# Exploring a minibinder against a DUF4442 protein

The target is a DUF4442 domain-containing protein from Cyanophyceae.

Target sequence: MMDITKVPFVKYTGIQYGTSGVLELEAREHLENHMGAVHASAQFALAETASGAHLQTLFPELVGKVIPLLRDAAIKFKAPATTSISAHVSAAEDSVASFQKQFQRKGRSSIEVTVDLIDSNNSVTCSCLFKWFIQRIESE

Starting binder: QYNFSPKAIALGAKMIIRMAETYDEEDANDEDFNDVVDYFKAFFGQVTGEDLAGASVAELKEIAKRLYEKYNQ

A model of the two together, with the target as the first chain:
Amino acid sequence: MMDITKVPFVKYTGIQYGTSGVLELEAREHLENHMGAVHASAQFALAETASGAHLQTLFPELVGKVIPLLRDAAIKFKAPATTSISAHVSAAEDSVASFQKQFQRKGRSSIEVTVDLIDSNNSVTCSCLFKWFIQRIESE
Amino acid sequence: QYNFSPKAIALGAKMIIRMAETYDEEDANDEDFNDVVDYFKAFFGQVTGEDLAGASVAELKEIAKRLYEKYNQ
């Protein structure tokens, strides 16, 4: 498992694992927009980082053997992020199964990961969809 | 002025080589596959100074082989 928090940009933002093992971002001044809330770009960085990390959870056997590339992202901002926020990731079971079948056959496939960012009051600040293209690079 | 790292070039080259090894009609009709190919045409074009917009997957594979040999440590 690669520790995503050691990626230079991720370290720069201060994204880190919370005590629950979920990726979090503290509401800090350097991440604020002009209104004093967590900047939309910082929210996107947390969500995107969590989606990429989730690929390792879904496919631990692929770690170190593939290159994942983010192909598409959709984000809807639902509420101001005024507390620390945590990233709650998921992928549909049929999407995982479809990915595994095509990947075994072709050595590549795409998968969509869903991320909700949740503040300390259990409110959703944004909802995201990320599509990852994954290509095998080690010969088998 | 930002220069791409040798590791990034070598990894991108290896990715294209692997994609091209099993390239077929299914991939030619795949939006994600074609978008990734176009991304690497732009990337390798910046690295080499060549205009790769019209390159085929086979041509891109040959460019990737040269880049991999040059930048893989």

All structures and binding effects described here come from computation rather than measurement.

## 1. What does K14L/M15L do in the first helix?

The pair scores above the starting binder and becomes the working design. Leu14 still packs against target Ile137 but gives up lysine's salt bridge to Glu138. Leu15 keeps target Ile67 and Gln135 while losing methionine's reach to Leu69 and Phe133. Leucine suits helices and nonpolar neighbours, which may help, though the contacts alone do not explain the gain.

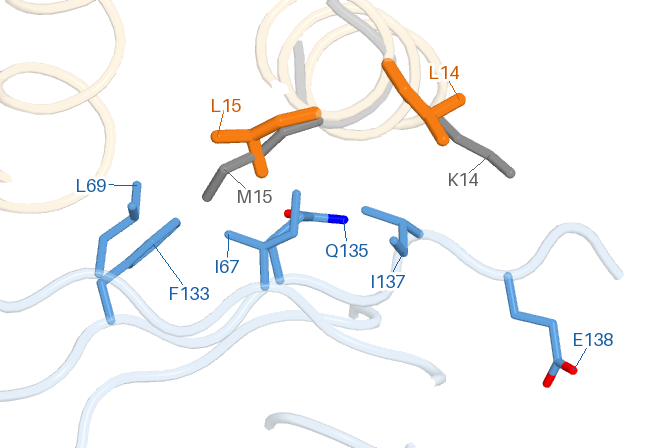
K14L/M15L near target Ile67, Gln135 and Ile137, with old side chains gray, new ones orange and target residues blue. In every panel, a dashed line is a polar contact in that particular model; only those that persist from model to model count as bonds in the text.

## 2. How does D24Q/D32H fare?

It ranks far worse than the working design. In the binder's loop, Gln24 merely rests against target Lys106, where aspartate formed a salt bridge. In the third helix, His32 hydrogen-bonds to target Asp72 and Ser110 but loses the bridge to Lys131. Removing acids that face lysines is a plausible cause.

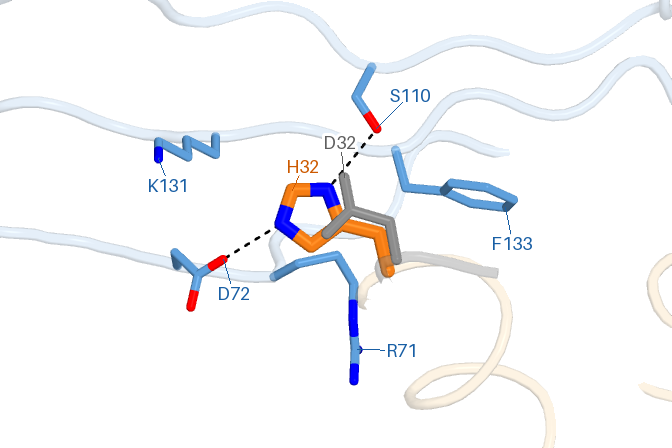
D32H beside target Asp72, Ser110 and Lys131.

## 3. What follows from R18G/D32E?

This step is expected to reduce affinity. Binder Arg18 lies along target Gln135, Ile137 and Ser139 and hydrogen-bonds to the Ile137 backbone; glycine leaves only glancing contact and can loosen a helix. Glu32 keeps its links to target Ser110 and Lys131, but no longer packs against Arg71. Either replacement could contribute.

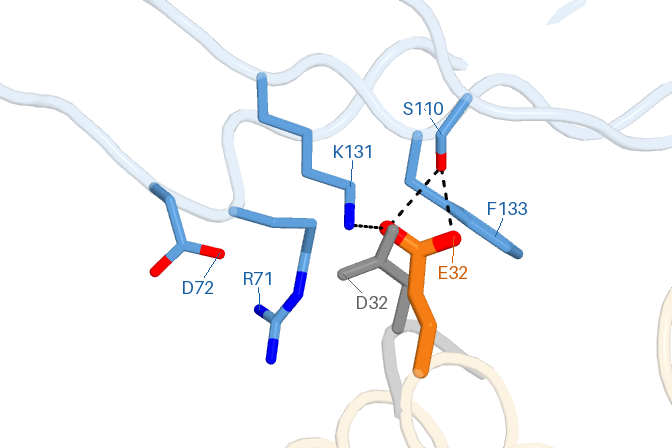
D32E among target Arg71, Ser110 and Lys131.

## 4. Where does L11Y/E26Q rank?

It ranks worse than the working design. Tyr11, in the first helix, meets target Ile67 just as leucine does, so its ring finds no new partner. In the second helix, Gln26 turns a salt bridge with target Arg105 into a hydrogen bond, probably a weaker attraction.

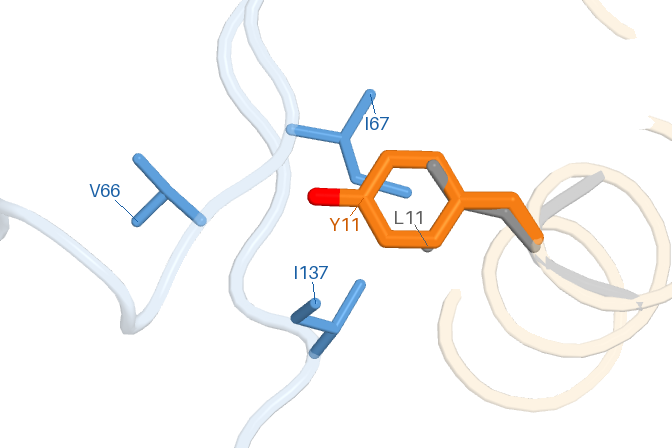
L11Y near target Val66, Ile67 and Ile137.

## 5. What happens with L15H/F40Y?

The design scores far below the working one. His15 still touches target Ile67 and Gln135, but brings polar atoms to a largely nonpolar patch, where shedding water may be costly. In the third helix, Phe40 only grazes target Leu69, and Tyr40 makes no lasting target contact.

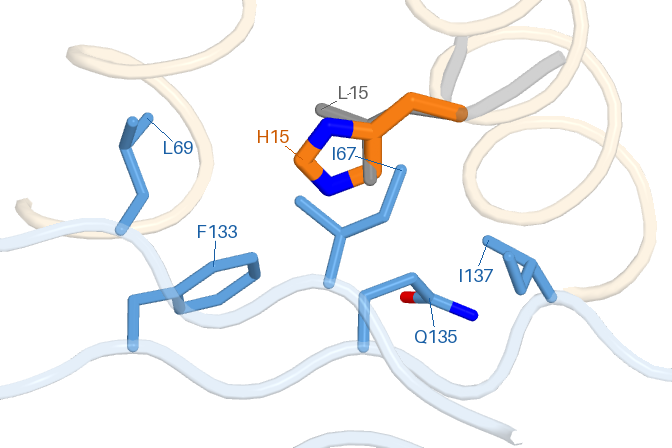
L15H facing target Ile67, Leu69 and Phe133.

## 6. How does the binder respond to L14F/F40Q?

A large reduction in affinity is expected. Phe14 touches target Glu138 as well as Ile137, while Gln40 has no stable target partner. Despite new polar links elsewhere, binder Arg18 loses its hold on target Ile137, and binder Met19 leaves target Phe133. The bulkier ring may shift the helix, or glutamine may disturb the binder's own packing.

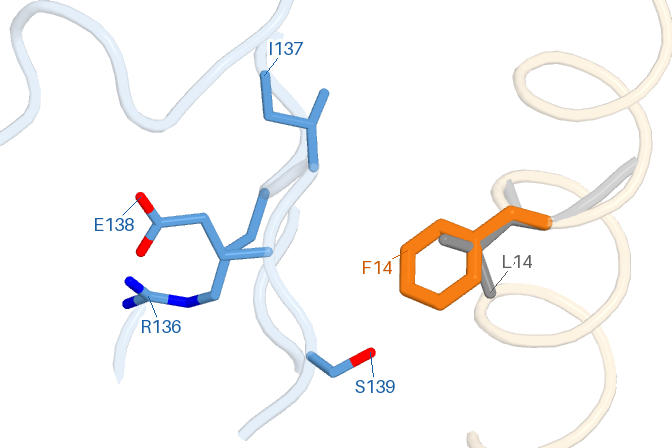
L14F near target Ile137 and Glu138, with the old binder laid onto the new pose.

## 7. What is the effect of L14M/R18L?

It ranks far worse. Both new side chains pack against target Ile137, but Leu18 cannot make arginine's hydrogen bond to that residue's backbone, and it drops the contacts with Gln135 and Ser139. Nonpolar packing alone seems a poor substitute along this target loop.

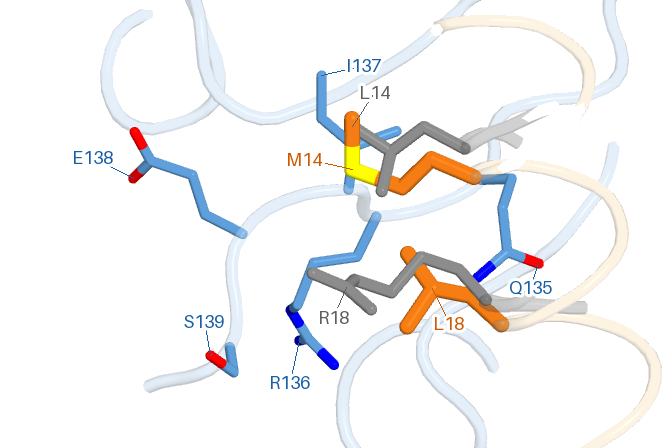
L14M/R18L along target Gln135 through Ser139.

## 8. What comes of T22Q/D27A?

This pair scores far below the working design. At the end of the first helix, Gln22 trades threonine's hydrogen bonds with target Arg108 for bonds to Gln135 and the Lys106 backbone. Ala27, in the second helix, gives up salt bridges to target Lys106 and Arg108. Both replacements withdraw partners from Arg108, which may explain the drop.

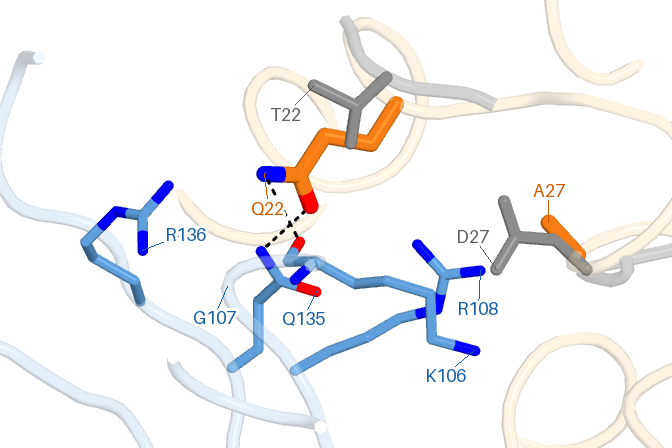
T22Q/D27A near target Lys106, Arg108 and Gln135.

## 9. How does Y23W/E26R compare?

It is expected to reduce affinity sharply. The loop residue at binder position 23 only brushes target Arg108, whether tyrosine or tryptophan. Arg26 puts a positive charge beside target Arg105, where glutamate formed a salt bridge, making repulsion a likely contributor.

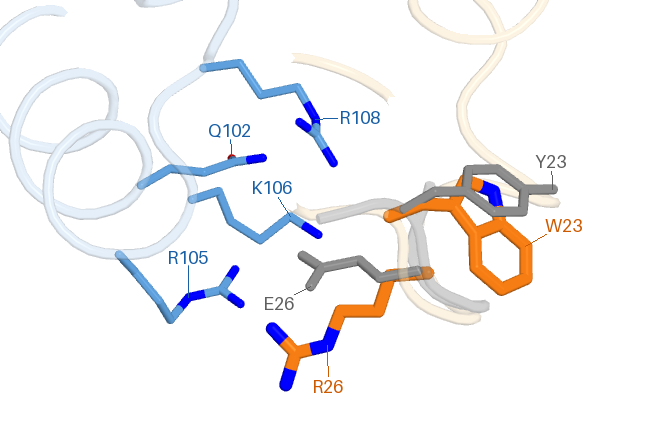
Y23W/E26R near target Arg105, Lys106 and Arg108.

## 10. What does L14Q/T22D bring?

The result ranks worse than the working design. Gln14 keeps its packing on target Ile137 and adds a hydrogen bond to that backbone. Asp22 bonds to target Lys106 through its own backbone but loses threonine's links to Arg108. It forms no salt bridge, suggesting that an acid needs suitable geometry as well as basic neighbours.

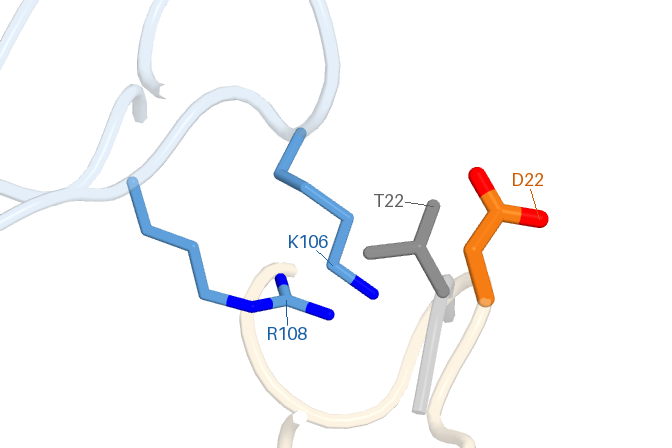
T22D beside target Lys106 and Arg108.

## 11. Where does L15M/R18A land?

It scores below the working design. Restoring Met15 recovers contact with target Leu69 and Phe133. Ala18, however, touches only target Gln135, losing arginine's packing and hydrogen bond at Ile137. That loss may outweigh the recovered contacts, though methionine could itself be less suitable than leucine.

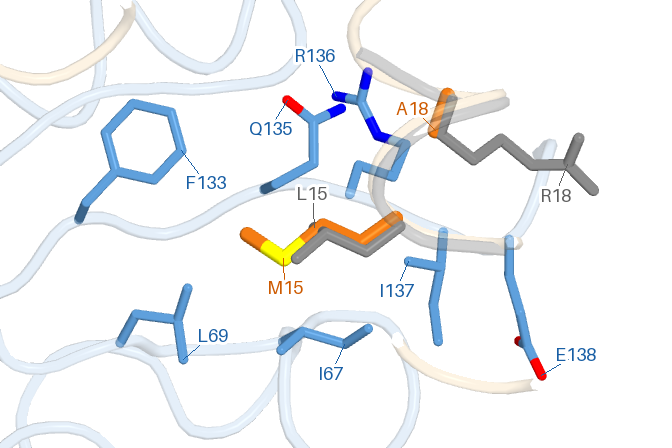
L15M/R18A near target Leu69, Phe133, Gln135 and Ile137.

## 12. What changes with L15F/F33D?

This step is expected to enhance affinity, and it becomes the working design. Phe15 spans target Ile67, Leu69, Phe133 and Gln135, covering more of the patch than leucine. In the third helix, Asp33 keeps phenylalanine's contact with target Arg108 and adds salt bridges to Arg108 and Lys106.

Nearby, binder Asp30 also pairs with target Lys106, and binder Met19 moves its packing from target Phe133 and Gln135 to Arg108. Fuller nonpolar coverage and better charge matching are both plausible reasons, but neither replacement is tested alone.

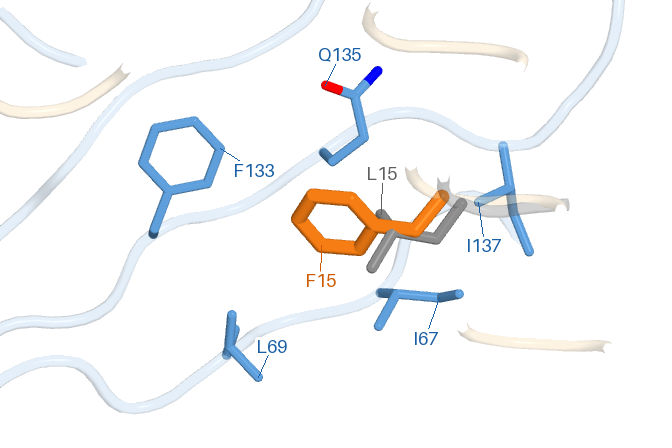
L15F facing target Ile67, Leu69, Phe133 and Gln135.

## 13. How does R18K/M19Q perform?

It ranks far worse than the new working design. Lys18 keeps the positive charge but exchanges the hydrogen bond to target Ile137's backbone for one to Ser139. Gln19 preserves methionine's contacts with target Arg108, while binder Asp30 loses its bridge to Lys106. Arginine's shape may matter beyond its charge, although a polar residue at 19 could also be costly.

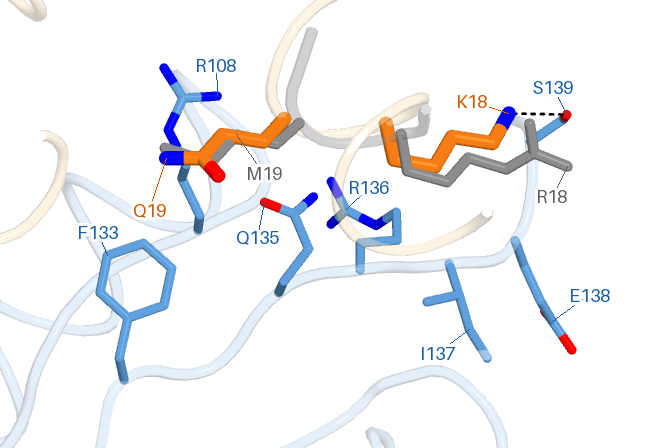
R18K/M19Q near target Arg108, Ile137 and Ser139.

## 14. What does D35E/V36Q do in the third helix?

The pair scores far below the working design. Glu35 retains the salt bridge to target Arg71 but comes close to the like charge of Asp72. Gln36 puts a polar amide where valine meets target Phe133, and binder Tyr39 loses contact with target Arg71. Both longer side chains may fit this surface less well.

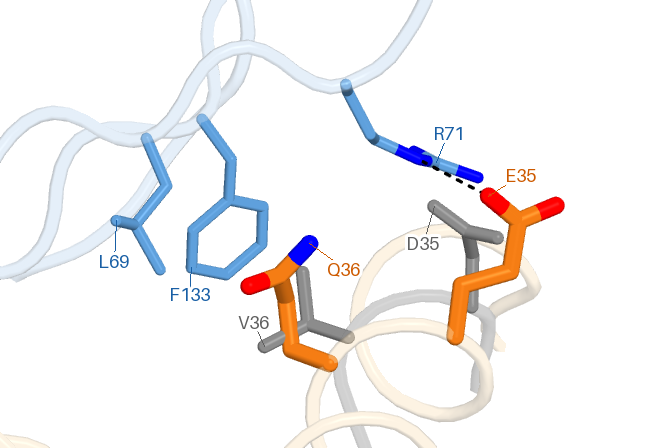
D35E/V36Q near target Leu69, Arg71 and Phe133.

## 15. What results from R18K/V36A?

Affinity is expected to fall steeply. Lys18 again bonds to target Ser139 instead of the Ile137 backbone. Ala36 still touches target Phe133, with less nonpolar surface to offer. Target Arg71 also loses its salt bridge to binder Asp35 and its packing with Tyr39, so the cost may be spread across both helices.

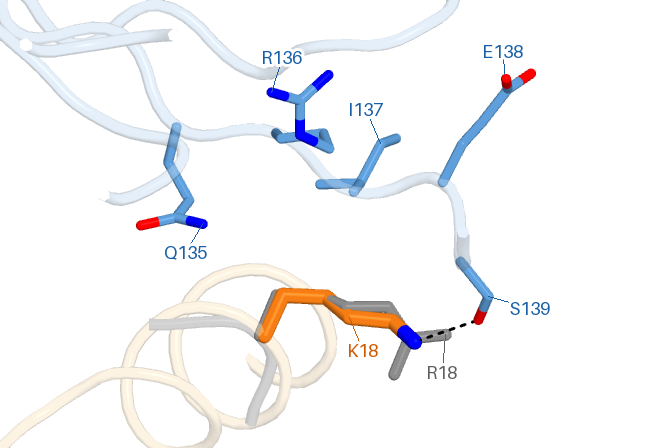
R18K alongside target Gln135, Ile137 and Ser139.

## 16. How does L14G/V36T turn out?

It ranks far worse, and the complex is too uncertain for its contacts to be read. Gly14 removes the side chain that meets target Ile137, while Thr36 adds a hydroxyl where valine faces Phe133. Weaker packing or a less stable helix is possible, but remains conjecture.

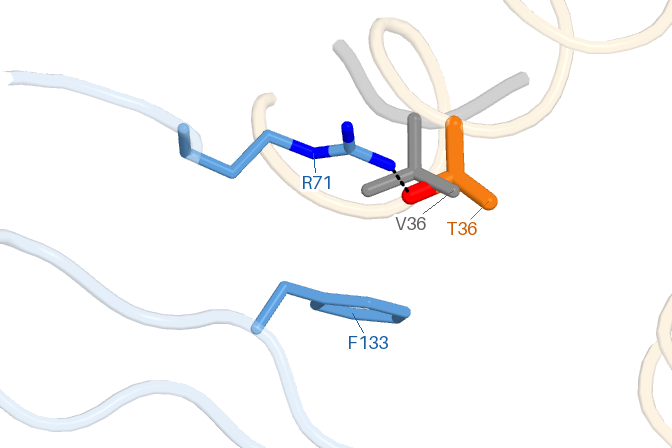
V36T near target Arg71 and Phe133.

## 17. What is the outcome of F15H/Y23F?

This design scores far below the working one. His15 keeps target Phe133 and Gln135 but loses Ile67 and Leu69. Phe23, like tyrosine, only skims target Arg108. The visible loss is at position 15, where a smaller, more polar ring seems to cover the patch poorly.

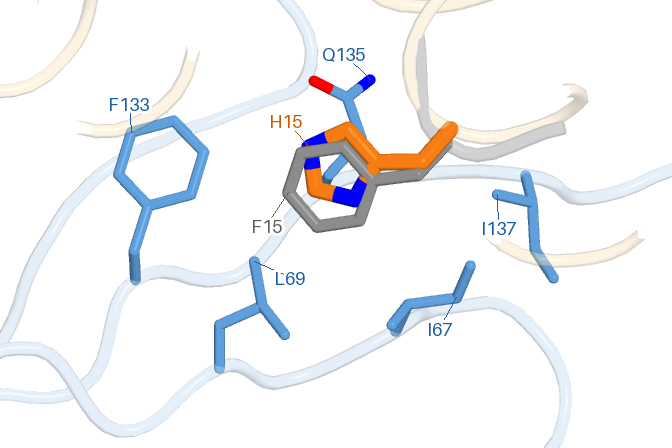
F15H facing target Ile67, Leu69, Phe133 and Gln135.

## 18. And what about F15H/D35S?

It too ranks far worse. His15 again loses target Ile67 and Leu69. Ser35 hydrogen-bonds to target Arg71 in place of a salt bridge, and binder Tyr39 no longer packs there. Every design with His15 fares poorly, which points to histidine, though it always has a companion replacement.

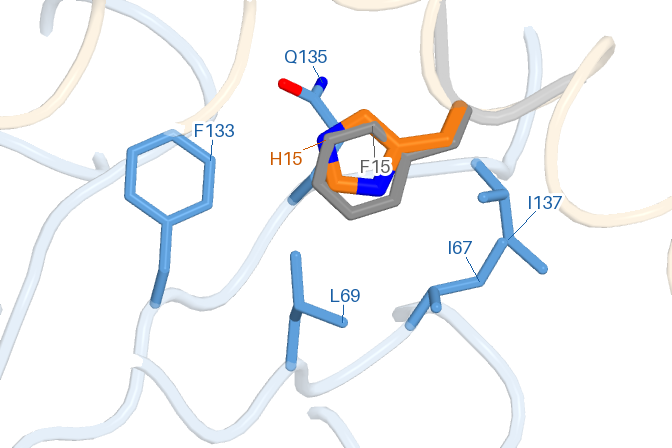
F15H near target Ile67, Leu69 and Phe133.

## What does this target want from a binder?

The best design comes from step 12 and carries K14L/M15F/F33D relative to the start. It ranks better than the starting binder, and its interface is predicted with confidence.

Final binder: QYNFSPKAIALGALFIIRMAETYDEEDANDEDDNDVVDYFKAFFGQVTGEDLAGASVAELKEIAKRLYEKYNQ

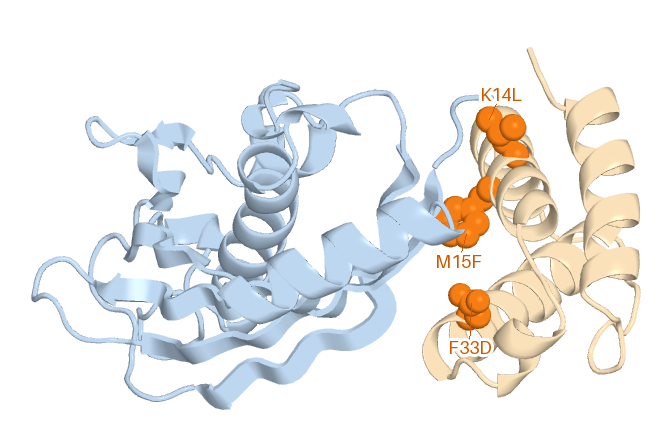
The final complex, with the target pale blue, the binder pale orange and side chains that differ from the start as orange spheres.

The predictions favor nonpolar cover for the target strands bearing Ile67, Leu69 and Phe133. Binder Phe15 spans this patch, supported by Leu11, Val36, Tyr39 and Phe40. At the target's Ile137 loop, they favor binder Leu14 for packing and Arg18 for both packing and a hydrogen bond to the target backbone.

They also favor acids opposite the target's basic residues. Binder Asp27 and Asp33 pair with target Lys106 and Arg108, Asp30 with Lys106, Asp32 with Lys131 and Asp35 with Arg71. Binder Thr22 adds hydrogen bonds to target Lys106 and Arg108, with Met19 packing against the latter.

The patterns to avoid are histidine at binder position 15, replacing Arg18 even with lysine, smaller or polar residues at 36, removing the paired acids, and a positive charge facing target Arg105. Because every step changes two residues, these preferences are inferences from paired replacements.